Heavy-chain and light-chain swaps in an antibody Fv against a Rap1a immunity protein domain

Target, Rap1a immunity protein domain-containing protein from Pseudomonas (possibly one domain of it): MLPKIRWAILTVMTMASAQPAFAYTGNDLVDWSRGFDAMQSGGVATWKDGMFVGYVAGVAETVNGVIYCPKREPTHLQNAAIVAKQLKANPEVWAEDASVIVVTALRSVAPCPKP

Starting antibody Fv, each chain numbered sequentially as shown: VH: QVQLVQSGAEVKKPGASVKVSCKASGYTNDILVIHWVRQAPGQRPEWMGWILVNVGLTKYSQKFQDRVNLTRDTSASTVFMELINLRFEDTAIYYCIRLPSNDPWGQGTLVTVSS VL: EIVLTQSPLSLPVTLGQPASISCRSSQDLLNEHGDTFLNWFQQRPGQSPRRLIYKVSNRDSGVPDRFSGSGSGTDFTLRISRVEAEDIGVYYCMQLRDGPVTFGQGTRLEIK

In silico complex, binder last:
């Protein structure tokens, strides 16, 4: 009273190598922002300026209203200028994650009220 | 300019721990990295580590990483350096400082380890 | 770890005469961005150190112009063009290139 091999399931598990996600660092922000002041003064924008402003804009949008609470909505260039200034002033953090540096710089200027 | 005010002198026995406070006053729309450095009598300053106060990220000297702990209280703009398992050679003045800036060093906290 | 070696360790000088202090690094201090974070500090008797020079040659506000810094790579110099009595103390070089911050042994400046 035991029939029953209706089907043997052969489960093939594909073992993909997990590659760590690359975190950008403060050194990448320094590299991208090298020409930022010149661009703000009327110089030619480069693709690195675009990387810098875009990276800061992405982080700022993510944390706006959560940990970064500016009283007026800053432009993306204004947020980038905040980060560029703090980056230059704090070389000891350049090896740290770029997102931590950006969040810290924006939060230091306009922290959200405590819940 | 940021002013750094430290807690008072301490006398400890070998094997005890000490916790030195450092309050930052003056204004800080900036990323705040506080370094801890000690100076034994007649010796060069010796770097112990730093803390990024806004987020609590720490880095430690390899020499001290097993005995030092840096913490913060952001509501009071205060950082703490705790050194455990004190030895006679830990007798020194302990400073909190902002190294990339020209802000004055903390006034120093004398920790004396004696039996 | 980057080792900074100062010379001389003791420097007696006559008032009004120049003084020079050398700092040598065990590694090149030029980083990938073209910056050299080598600073000079003055420690007067009974006081905490104060920064005089940052990034090799930049004099801090309020530091007399008789102080100057120079050098590159692994070799750096602090120069006092004319020593005054208030310059007595210990002078340290410091590097902030990579994670571990290190200081030189110090040079004690004394008036003869």
């Amino acid at each position: 009273m035991l029939p029953k091999i209706r089907w043997a399931i052969l489960t093939v598990m594909t073992m993909a190598s997990a590659q760590p996600a690359f975190a950008y660092t403060g050194n990448d922000l320094v590299d991208w922002s090298r020409g930022f002041d010149a661009m703000q003064s009327g110089g030619v924008a480069t693709w690195k300026d675009g990387m810098f402003v875009g990276y800061v804009a992405g982080v700022a949008e993510t944390v706006n209203g959560v940990i970064y609470c500016p009283k007026r909505e800053p432009t993306h260039l204004q947020n980038a200028a905040i980060v560029a200034k703090q980056l230059k002033a704090n070389p000891e953090v350049w090896a740290e994650d770029a997102s931590v540096i950006v969040v810290t710089a924006l939060r230091s200027v306009a922290p959200c009220p405590k819940p | 300019q940021v002013q750094l005010v430290q807690s008072g002198a301490e006398v400890k026995k070998p094997g005890a721990s000490v916790k030195v406070s450092c309050k930052a006053s003056g204004y800080t729309n900036d990323i705040l990295v506080i370094h801890w450095v000690r100076q034994a009598p007649g010796q060069r300053p010796e770097w112990m580590g730093w803390i990024l106060v806004n987020v609590g990220l720490t880095k430690y000297s390899q020499k001290f990483q097993d005995r030092v702990n840096l913490t913060r209280d952001t509501s009071a703009s205060t950082v703490f350096m705790e050194l455990i398992n004190l030895r006679f050679e830990d007798t020194a003045i302990y400073y909190c400082i902002r190294l990339p800036s020209n802000d004055p060093w903390g006034q120093g906290t004398l920790v004396t380890v004696s039996s | 770890e980057i080792v900074l070696t100062q010379s001389p360790l003791s420097l007696p000088v006559t008032l009004g005469q120049p003084a020079s202090i050398s700092c040598r690094s065990s590694q090149d201090l030029l980083n990938e961005h073209g910056d050299t974070f080598l600073n000079w500090f003055q420690q007067r008797p009974g006081q905490s150190p104060r920064r005089l020079i940052y990034k090799v040659s930049n004099r801090d506000s309020g530091v007399p112009d008789r102080f100057s810094g120079s050098g590159s790579g692994t070799d750096f110099t602090l120069r006092i063009s004319r020593v005054e009595a208030e310059d007595i103390g210990v002078y340290y070089c410091m590097q902030l290139r990579d994670g571990p911050v290190t200081f030189g042994q110090g040079t004690r400046l004394e008036i003869k």

Structures and binding outcomes alike were computed, not measured, and any of them could be wrong.

1. The first mutant carried one light-chain swap, p.His33Tyr, in CDR-L1. In the starting design, His33 hydrogen-bonded to target Asn27 and Arg34 and packed against Asn27, Val30 and Trp94. Predicted affinity for the p.His33Tyr variant went down sharply. The model gave no placement of Tyr33 reliable enough to read contacts from. Tyrosine is larger than histidine, so it may have been a poor fit for a site where the smaller ring both packed and hydrogen-bonded. The starting design remained the incumbent.

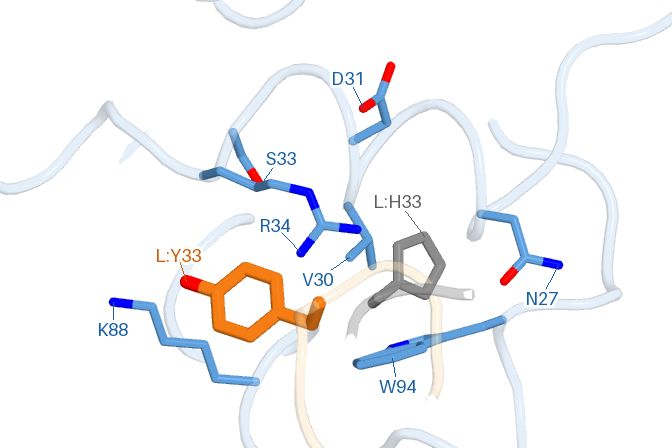
Light-chain p.His33Tyr with target residues Asn27, Val30, Asp31, Ser33, Arg34, Lys88 and Trp94; the old side chain is gray, the new one orange and the target blue. The close-ups each come from a single predicted structure, whose polar contacts are dashed; the text counts only contacts that most of the models share.

2. The next mutant took heavy-chain p.Trp50Gly, in CDR-H2. Trp50 had packed on target Val93 and Glu96. The p.Trp50Gly swap was predicted to weaken binding severely. No dependable contacts could be assigned to Gly50. Glycine has no side chain, so the likely cost was the whole aromatic surface that had covered Val93 and Glu96. The incumbent was unchanged.

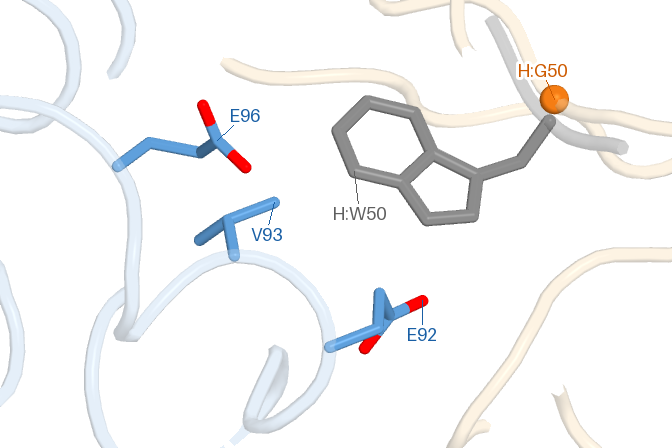
Heavy-chain p.Trp50Gly, laid onto the earlier design's pose, with target residues Glu92, Val93 and Glu96.

3. Two CDR-H1 swaps went in together on the heavy chain: p.Asn29Thr and p.Ile31Asn. Asn29 had made a hydrogen bond to target Ser108 through its backbone. Ile31 had made one to Gln86, also through its backbone, while its side chain packed among Gln86, Asn90, Thr104 and Ala105. Computed scoring of the pair against the target placed it far below the running best. Neither new residue had a trustworthy position in the model. Asparagine is polar where isoleucine was greasy, which may have hurt, but this mutant alone could not divide the blame between the two swaps. The incumbent stayed as it was.

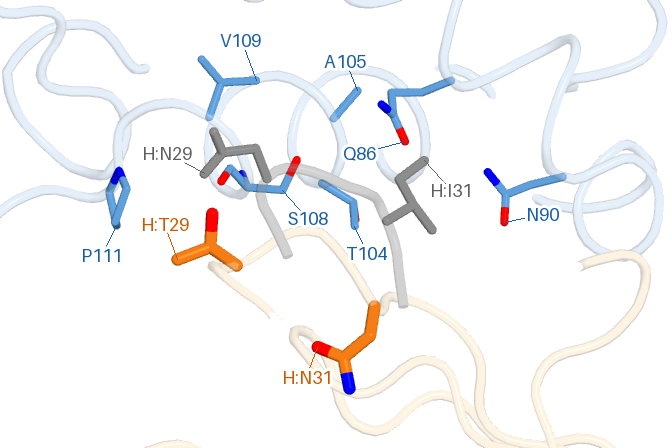
Heavy-chain p.Ile31Asn and p.Asn29Thr, laid onto the earlier design's pose, with target residues Gln86, Asn90, Thr104, Ala105, Ser108, Val109 and Pro111.

4. Light-chain p.Leu96Pro changed a CDR-L3 residue at the margin of the interface, where Leu96 made only slight contact with target Pro91 and Glu92. Predicted affinity for the p.Leu96Pro variant went down, though less drastically than for the mutants before it. Pro96 kept a faint touch on Glu92 alone, while light-chain His33 gained a backbone hydrogen bond to Arg34. Proline is smaller than leucine and stiffens the chain, so a little lost contact or a disturbed loop could be responsible. The incumbent was kept.

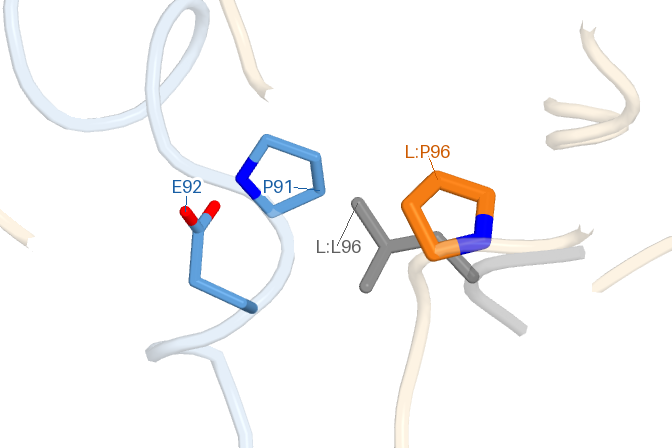
Light-chain p.Leu96Pro with target residues Pro91 and Glu92.

5. Heavy-chain position 31 was changed again, this time alone, by p.Ile31His. The isoleucine being replaced was the same one that packed among target Gln86, Asn90, Thr104 and Ala105 and hydrogen-bonded to Gln86 through its backbone. The p.Ile31His swap was predicted to weaken binding severely. The model offered no confident contacts for His31. With no second swap to share the blame, the result suggested that a polar ring was a poor substitute for an aliphatic side chain here. The incumbent held.

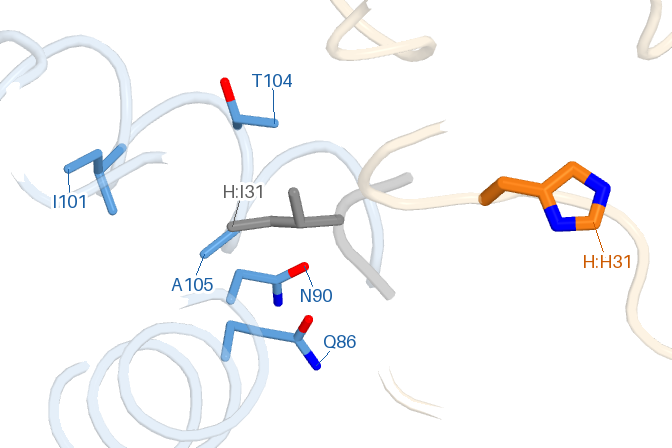
Heavy-chain p.Ile31His, laid onto the earlier design's pose, with target residues Gln86, Asn90, Ile101, Thr104 and Ala105.

6. Heavy-chain p.Ile31Gln tested a flexible polar side chain in the same place, against the same four target residues. Computed scoring of p.Ile31Gln against the target placed it far below the running best. Again no reliable contacts could be read for the new residue. Glutamine is longer than isoleucine but ends in an amide, so polarity, rather than lack of reach, seemed the likelier problem. The incumbent did not change.

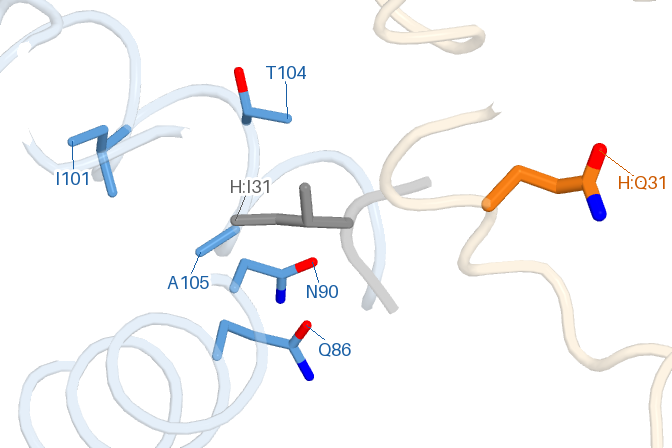
Heavy-chain p.Ile31Gln, laid onto the earlier design's pose, with target residues Gln86, Asn90, Ile101, Thr104 and Ala105.

7. This mutant paired heavy-chain p.Leu52Ile, in CDR-H2, with light-chain p.Phe37Trp, in CDR-L1. Leu52 had packed on target Thr104, and Phe37 on Pro91 and Trp94. Predicted affinity for the paired variant stayed about the same. Ile52 now packed on Val93, Trp37 kept Pro91 but not Trp94, and heavy-chain Val55 picked up packing on Thr104. Both swaps exchanged one hydrophobic side chain for another, which may be why little was lost overall, although opposite effects could also have cancelled. With no gain, the pair was not carried forward.

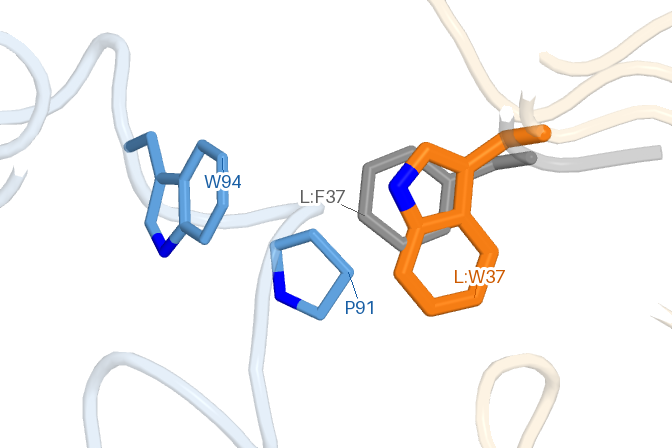
Light-chain p.Phe37Trp with target residues Pro91 and Trp94.

8. Two heavy-chain swaps came next, p.Asn29Ile in CDR-H1 and p.Asn54Phe in CDR-H2. Asn29 had a backbone hydrogen bond to target Ser108, and Asn54 packed on Thr104. Together, p.Asn29Ile and p.Asn54Phe were predicted to have about no effect on binding. The contacts themselves shifted a good deal. Ile29 packed on Val109 and made its backbone hydrogen bond to Gln86 instead. Phe54 spread over Thr104, Arg107 and Ser108 and gained a backbone hydrogen bond to Arg107. Heavy-chain Asp30, however, lost its hydrogen bond to Gln86. That loss may have offset the added hydrophobic packing. The incumbent was retained.

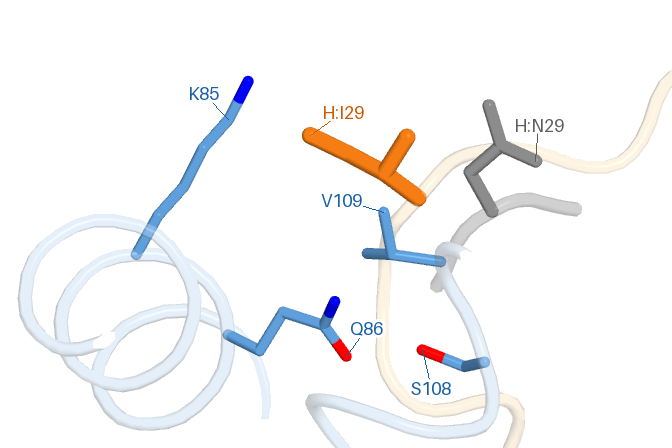
Heavy-chain p.Asn29Ile with target residues Lys85, Gln86, Ser108 and Val109.

9. Light-chain p.Leu96Trp returned to the CDR-L3 residue that only grazed target Pro91 and Glu92, now with a much bulkier side chain. Computed scoring of p.Leu96Trp against the target placed it far below the running best. No dependable contacts were modelled for Trp96. The indole may simply have been too large for the space available. The incumbent remained in place.

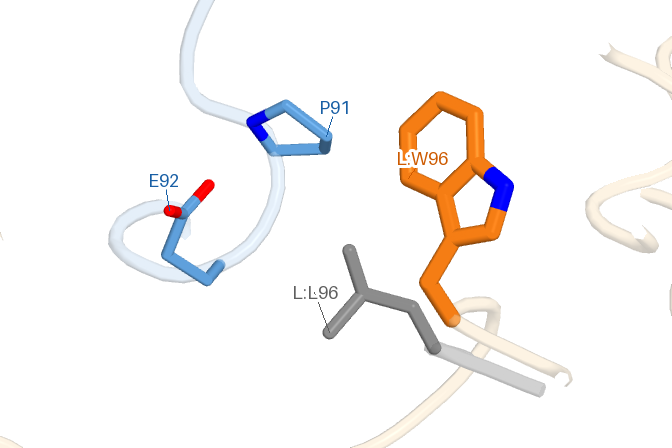
Light-chain p.Leu96Trp, laid onto the earlier design's pose, with target residues Pro91 and Glu92.

10. This mutant joined heavy-chain p.Ile31Gln to light-chain p.His33Arg. Ile31 had its packing among target Gln86, Asn90, Thr104 and Ala105; His33 had its hydrogen bonds to Asn27 and Arg34 and its packing on Asn27, Val30 and Trp94. Predicted affinity for the double variant went down sharply. Neither new residue could be placed with confidence. The glutamine swap had already scored far worse alone, so this result said little about Arg33, though a positive charge near target Arg34 might be expected to be unwelcome. The incumbent was unchanged.

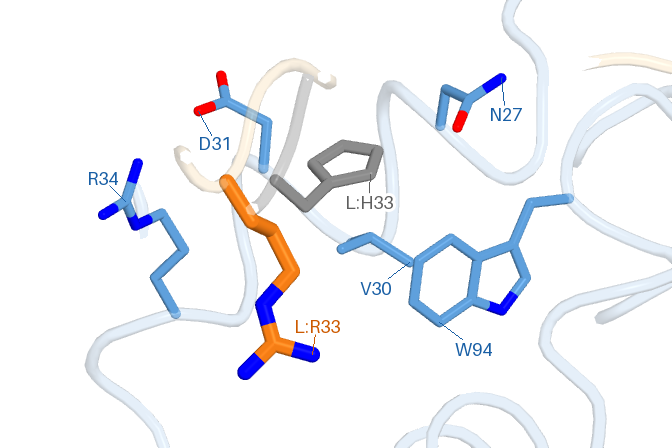
Light-chain p.His33Arg with target residues Asn27, Val30, Asp31, Arg34 and Trp94.

11. Heavy-chain p.Leu52Asp put an acid where Leu52 had packed on target Thr104. The p.Leu52Asp swap was predicted to weaken binding severely. Asp52 had no contacts that could be relied on. Replacing a hydrophobic side chain with a charged one probably removed favorable packing and left a charge without a partner. The incumbent stood.

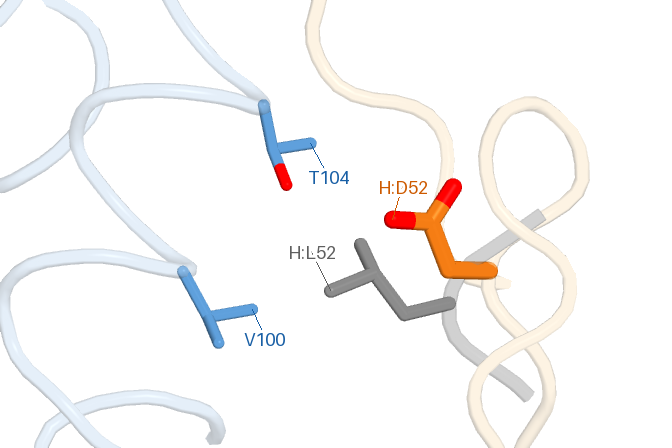
Heavy-chain p.Leu52Asp, laid onto the earlier design's pose, with target residues Val100 and Thr104.

12. Heavy-chain p.Pro100Asn changed a CDR-H3 residue that packed on target Pro91 and Glu92. Computed scoring of p.Pro100Asn against the target placed it above the running best. The Asn100 side chain made a hydrogen bond to the backbone of Ala89 and still packed on Pro91, though the packing on Glu92 was no longer listed. The polar amide, which proline lacks, plausibly accounted for the gain. This mutant became the incumbent, and Asn100 was carried into what followed.

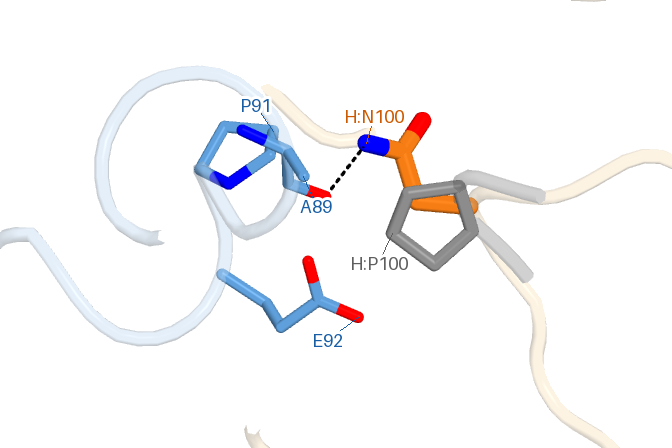
Heavy-chain p.Pro100Asn with target residues Ala89, Pro91 and Glu92.

13. Two heavy-chain swaps were added to the new incumbent: p.Ile31Met in CDR-H1 and p.Asn54Glu in CDR-H2. Ile31 still had its backbone hydrogen bond to target Gln86 and its packing on Gln86, Asn90, Thr104 and Ala105, while Asn54 packed on Thr104. Predicted affinity for the paired variant went up. Met31 kept the hydrogen bond and all the packing except that on Ala105, and Glu54 still packed on Thr104. Heavy-chain Asn29 lost its hydrogen bond to Ser108 and its packing on Val109. The contact list therefore did not explain the gain, and neither swap could be credited separately. Methionine at least kept position 31 hydrophobic. Both swaps were carried forward in a new incumbent.

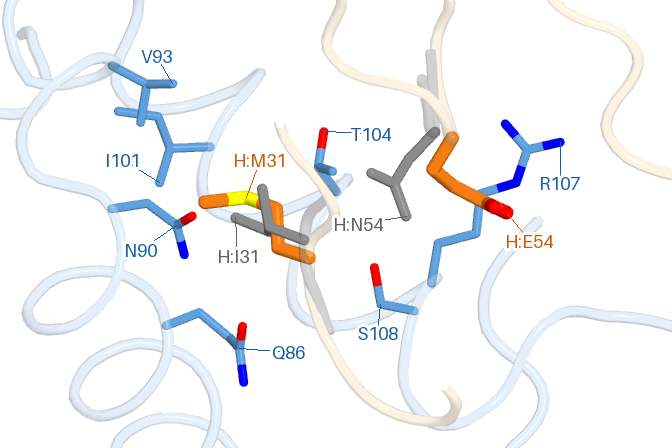
Heavy-chain p.Ile31Met and p.Asn54Glu with target residues Gln86, Asn90, Val93, Ile101, Thr104, Arg107 and Ser108.

14. Light-chain p.His33Tyr was tried again, now on the improved background. His33 hydrogen-bonded to target Asn27 and Arg34 and packed on Asn27, Val30, Asp31 and Trp94. The p.His33Tyr swap was predicted to weaken binding, plainly but less drastically than in the starting design. This time Tyr33 could be seen packing on Val30, Asp31 and Arg34, and heavy-chain Met31 gained packing on Ala105. Both of histidine's hydrogen bonds were gone, as was its packing on Asn27 and Trp94, and that loss probably outweighed the rest. The incumbent was kept.

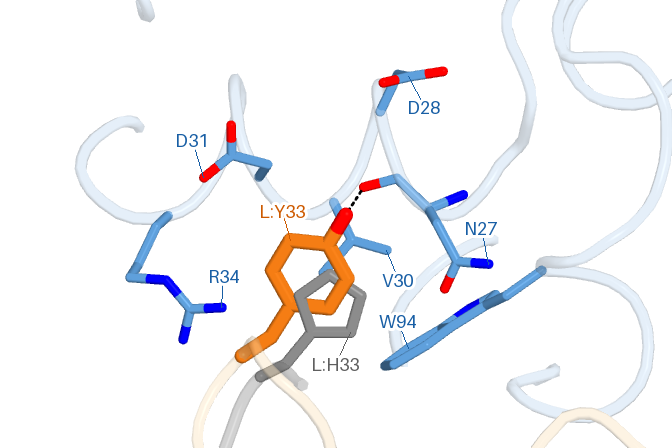
Light-chain p.His33Tyr with target residues Asn27, Asp28, Val30, Asp31, Arg34 and Trp94.

15. Light-chain p.Arg97His altered a CDR-L3 residue with no steady contact to the target. Computed scoring of p.Arg97His against the target placed it about level with the running best. His97 made no steady contact either, which fits a position that contributes little directly. The swap was not adopted.

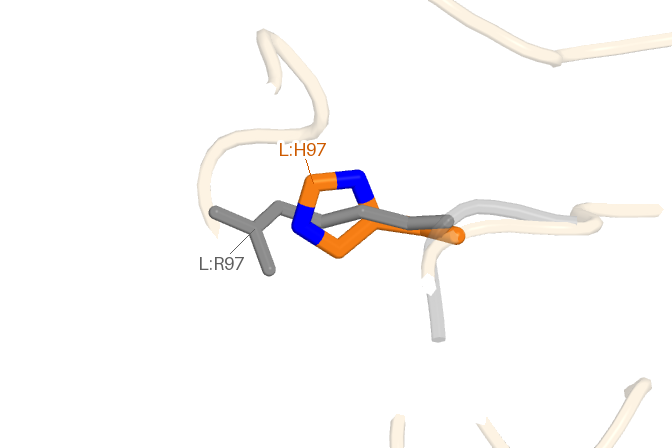
Light-chain p.Arg97His, with no target residue close enough to be drawn.

16. Heavy-chain p.Met31His brought histidine back to position 31, replacing the methionine that packed on target Gln86, Asn90 and Thr104 and hydrogen-bonded to Gln86 through its backbone. Predicted affinity for the p.Met31His variant went down sharply. His31 only skimmed Gln86, Ala89 and Asn90. Nearby, heavy-chain Asp30 gained a salt bridge with Lys85, and heavy-chain Leu32 gained packing on Asn90 and Thr104, yet these did not make up the deficit. The likely cause was the loss of methionine's hydrophobic packing. The incumbent was unchanged.

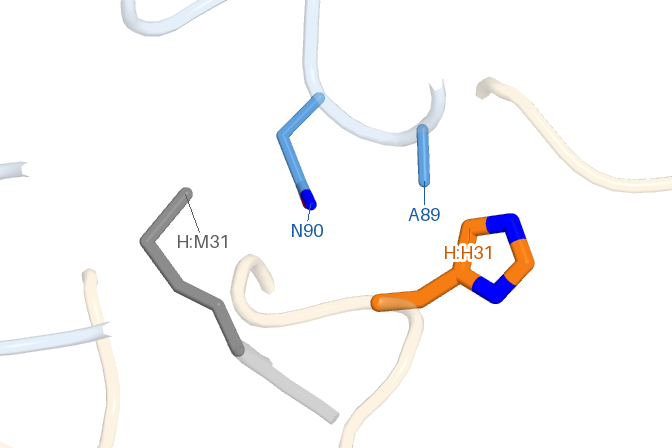
Heavy-chain p.Met31His, with the old binder laid onto the new pose, and target residues Ala89 and Asn90.

17. Heavy-chain p.Leu99Asp changed a CDR-H3 residue that had no steady contact with the target. The p.Leu99Asp swap was predicted to weaken binding. Asp99 made no steady contact, and heavy-chain Asp30 again gained a salt bridge with Lys85. The contacts did not explain the decline; an acid in place of a hydrophobic residue may have disturbed the loop itself. The swap was dropped.

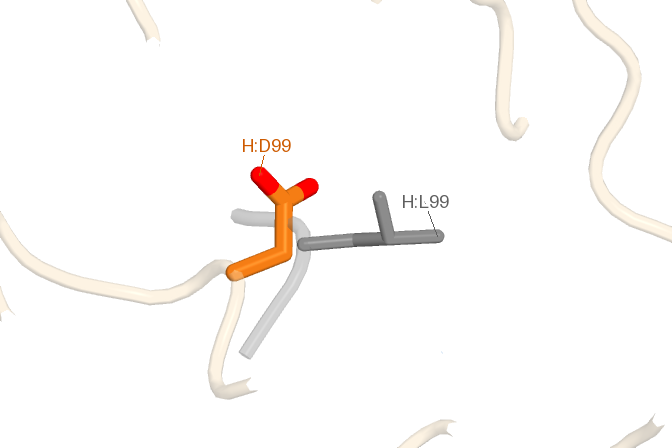
Heavy-chain p.Leu99Asp, with no target residue close enough to be drawn.

The best design overall was the mutant from the thirteenth entry, carrying heavy-chain p.Ile31Met, p.Asn54Glu and p.Pro100Asn. It was predicted to bind far better than the starting design.

Final antibody Fv: VH: QVQLVQSGAEVKKPGASVKVSCKASGYTNDMLVIHWVRQAPGQRPEWMGWILVEVGLTKYSQKFQDRVNLTRDTSASTVFMELINLRFEDTAIYYCIRLNSNDPWGQGTLVTVSS VL: EIVLTQSPLSLPVTLGQPASISCRSSQDLLNEHGDTFLNWFQQRPGQSPRRLIYKVSNRDSGVPDRFSGSGSGTDFTLRISRVEAEDIGVYYCMQLRDGPVTFGQGTRLEIK

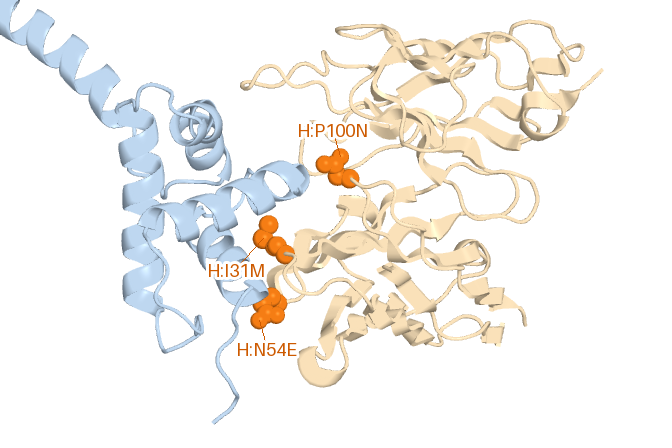
The whole final complex, with the target in pale blue, the binder in pale orange and the side chains that differ from the start as orange spheres.

What this target wants from a binder, as far as the predictions go

The predictions favor a hydrophobic, unbranched or aliphatic side chain at heavy-chain position 31, against target Gln86, Asn90 and Thr104. Isoleucine and methionine were both tolerated there, while histidine failed on both backgrounds and glutamine failed alone. Asparagine also failed, but alongside another swap. Heavy-chain position 52, near Thr104, likewise favored a hydrophobic residue: aspartate was heavily penalized, and isoleucine was acceptable in a pair.

Heavy-chain Trp50 appeared to matter for covering Val93 and Glu96, since glycine there was very costly. On the light chain, His33 was favored for combining hydrogen bonds to Asn27 and Arg34 with packing on the surrounding residues. Tyrosine lost out twice, and arginine was tested only beside a damaging swap. Light-chain position 37 appeared to accept an aromatic residue against Pro91, either phenylalanine or tryptophan, though the latter was also tested only in a pair.

At heavy-chain position 100, the predictions favored a small polar side chain over proline. Its hydrogen bond to Ala89 was not among the confident contacts of the final model, however, so the packing on Pro91 is the safer part of that lesson. Glutamate at heavy-chain position 54 came with a gain, but only together with Met31, so its own value is unknown. Light-chain position 96 favored leucine over both the smaller proline and the much larger tryptophan.

The final model also placed heavy-chain Lys59 in a salt bridge with Glu96 and heavy-chain His35 in a hydrogen bond with Glu92. Those pairings suit an acidic patch on the target, but neither residue was varied. The main things to avoid are polar or charged replacements at heavy-chain positions 31 and 52, loss of bulk at heavy-chain position 50, and trusting a new salt bridge to rescue a design: the one between heavy-chain Asp30 and Lys85 appeared twice, both times in mutants predicted to be worse.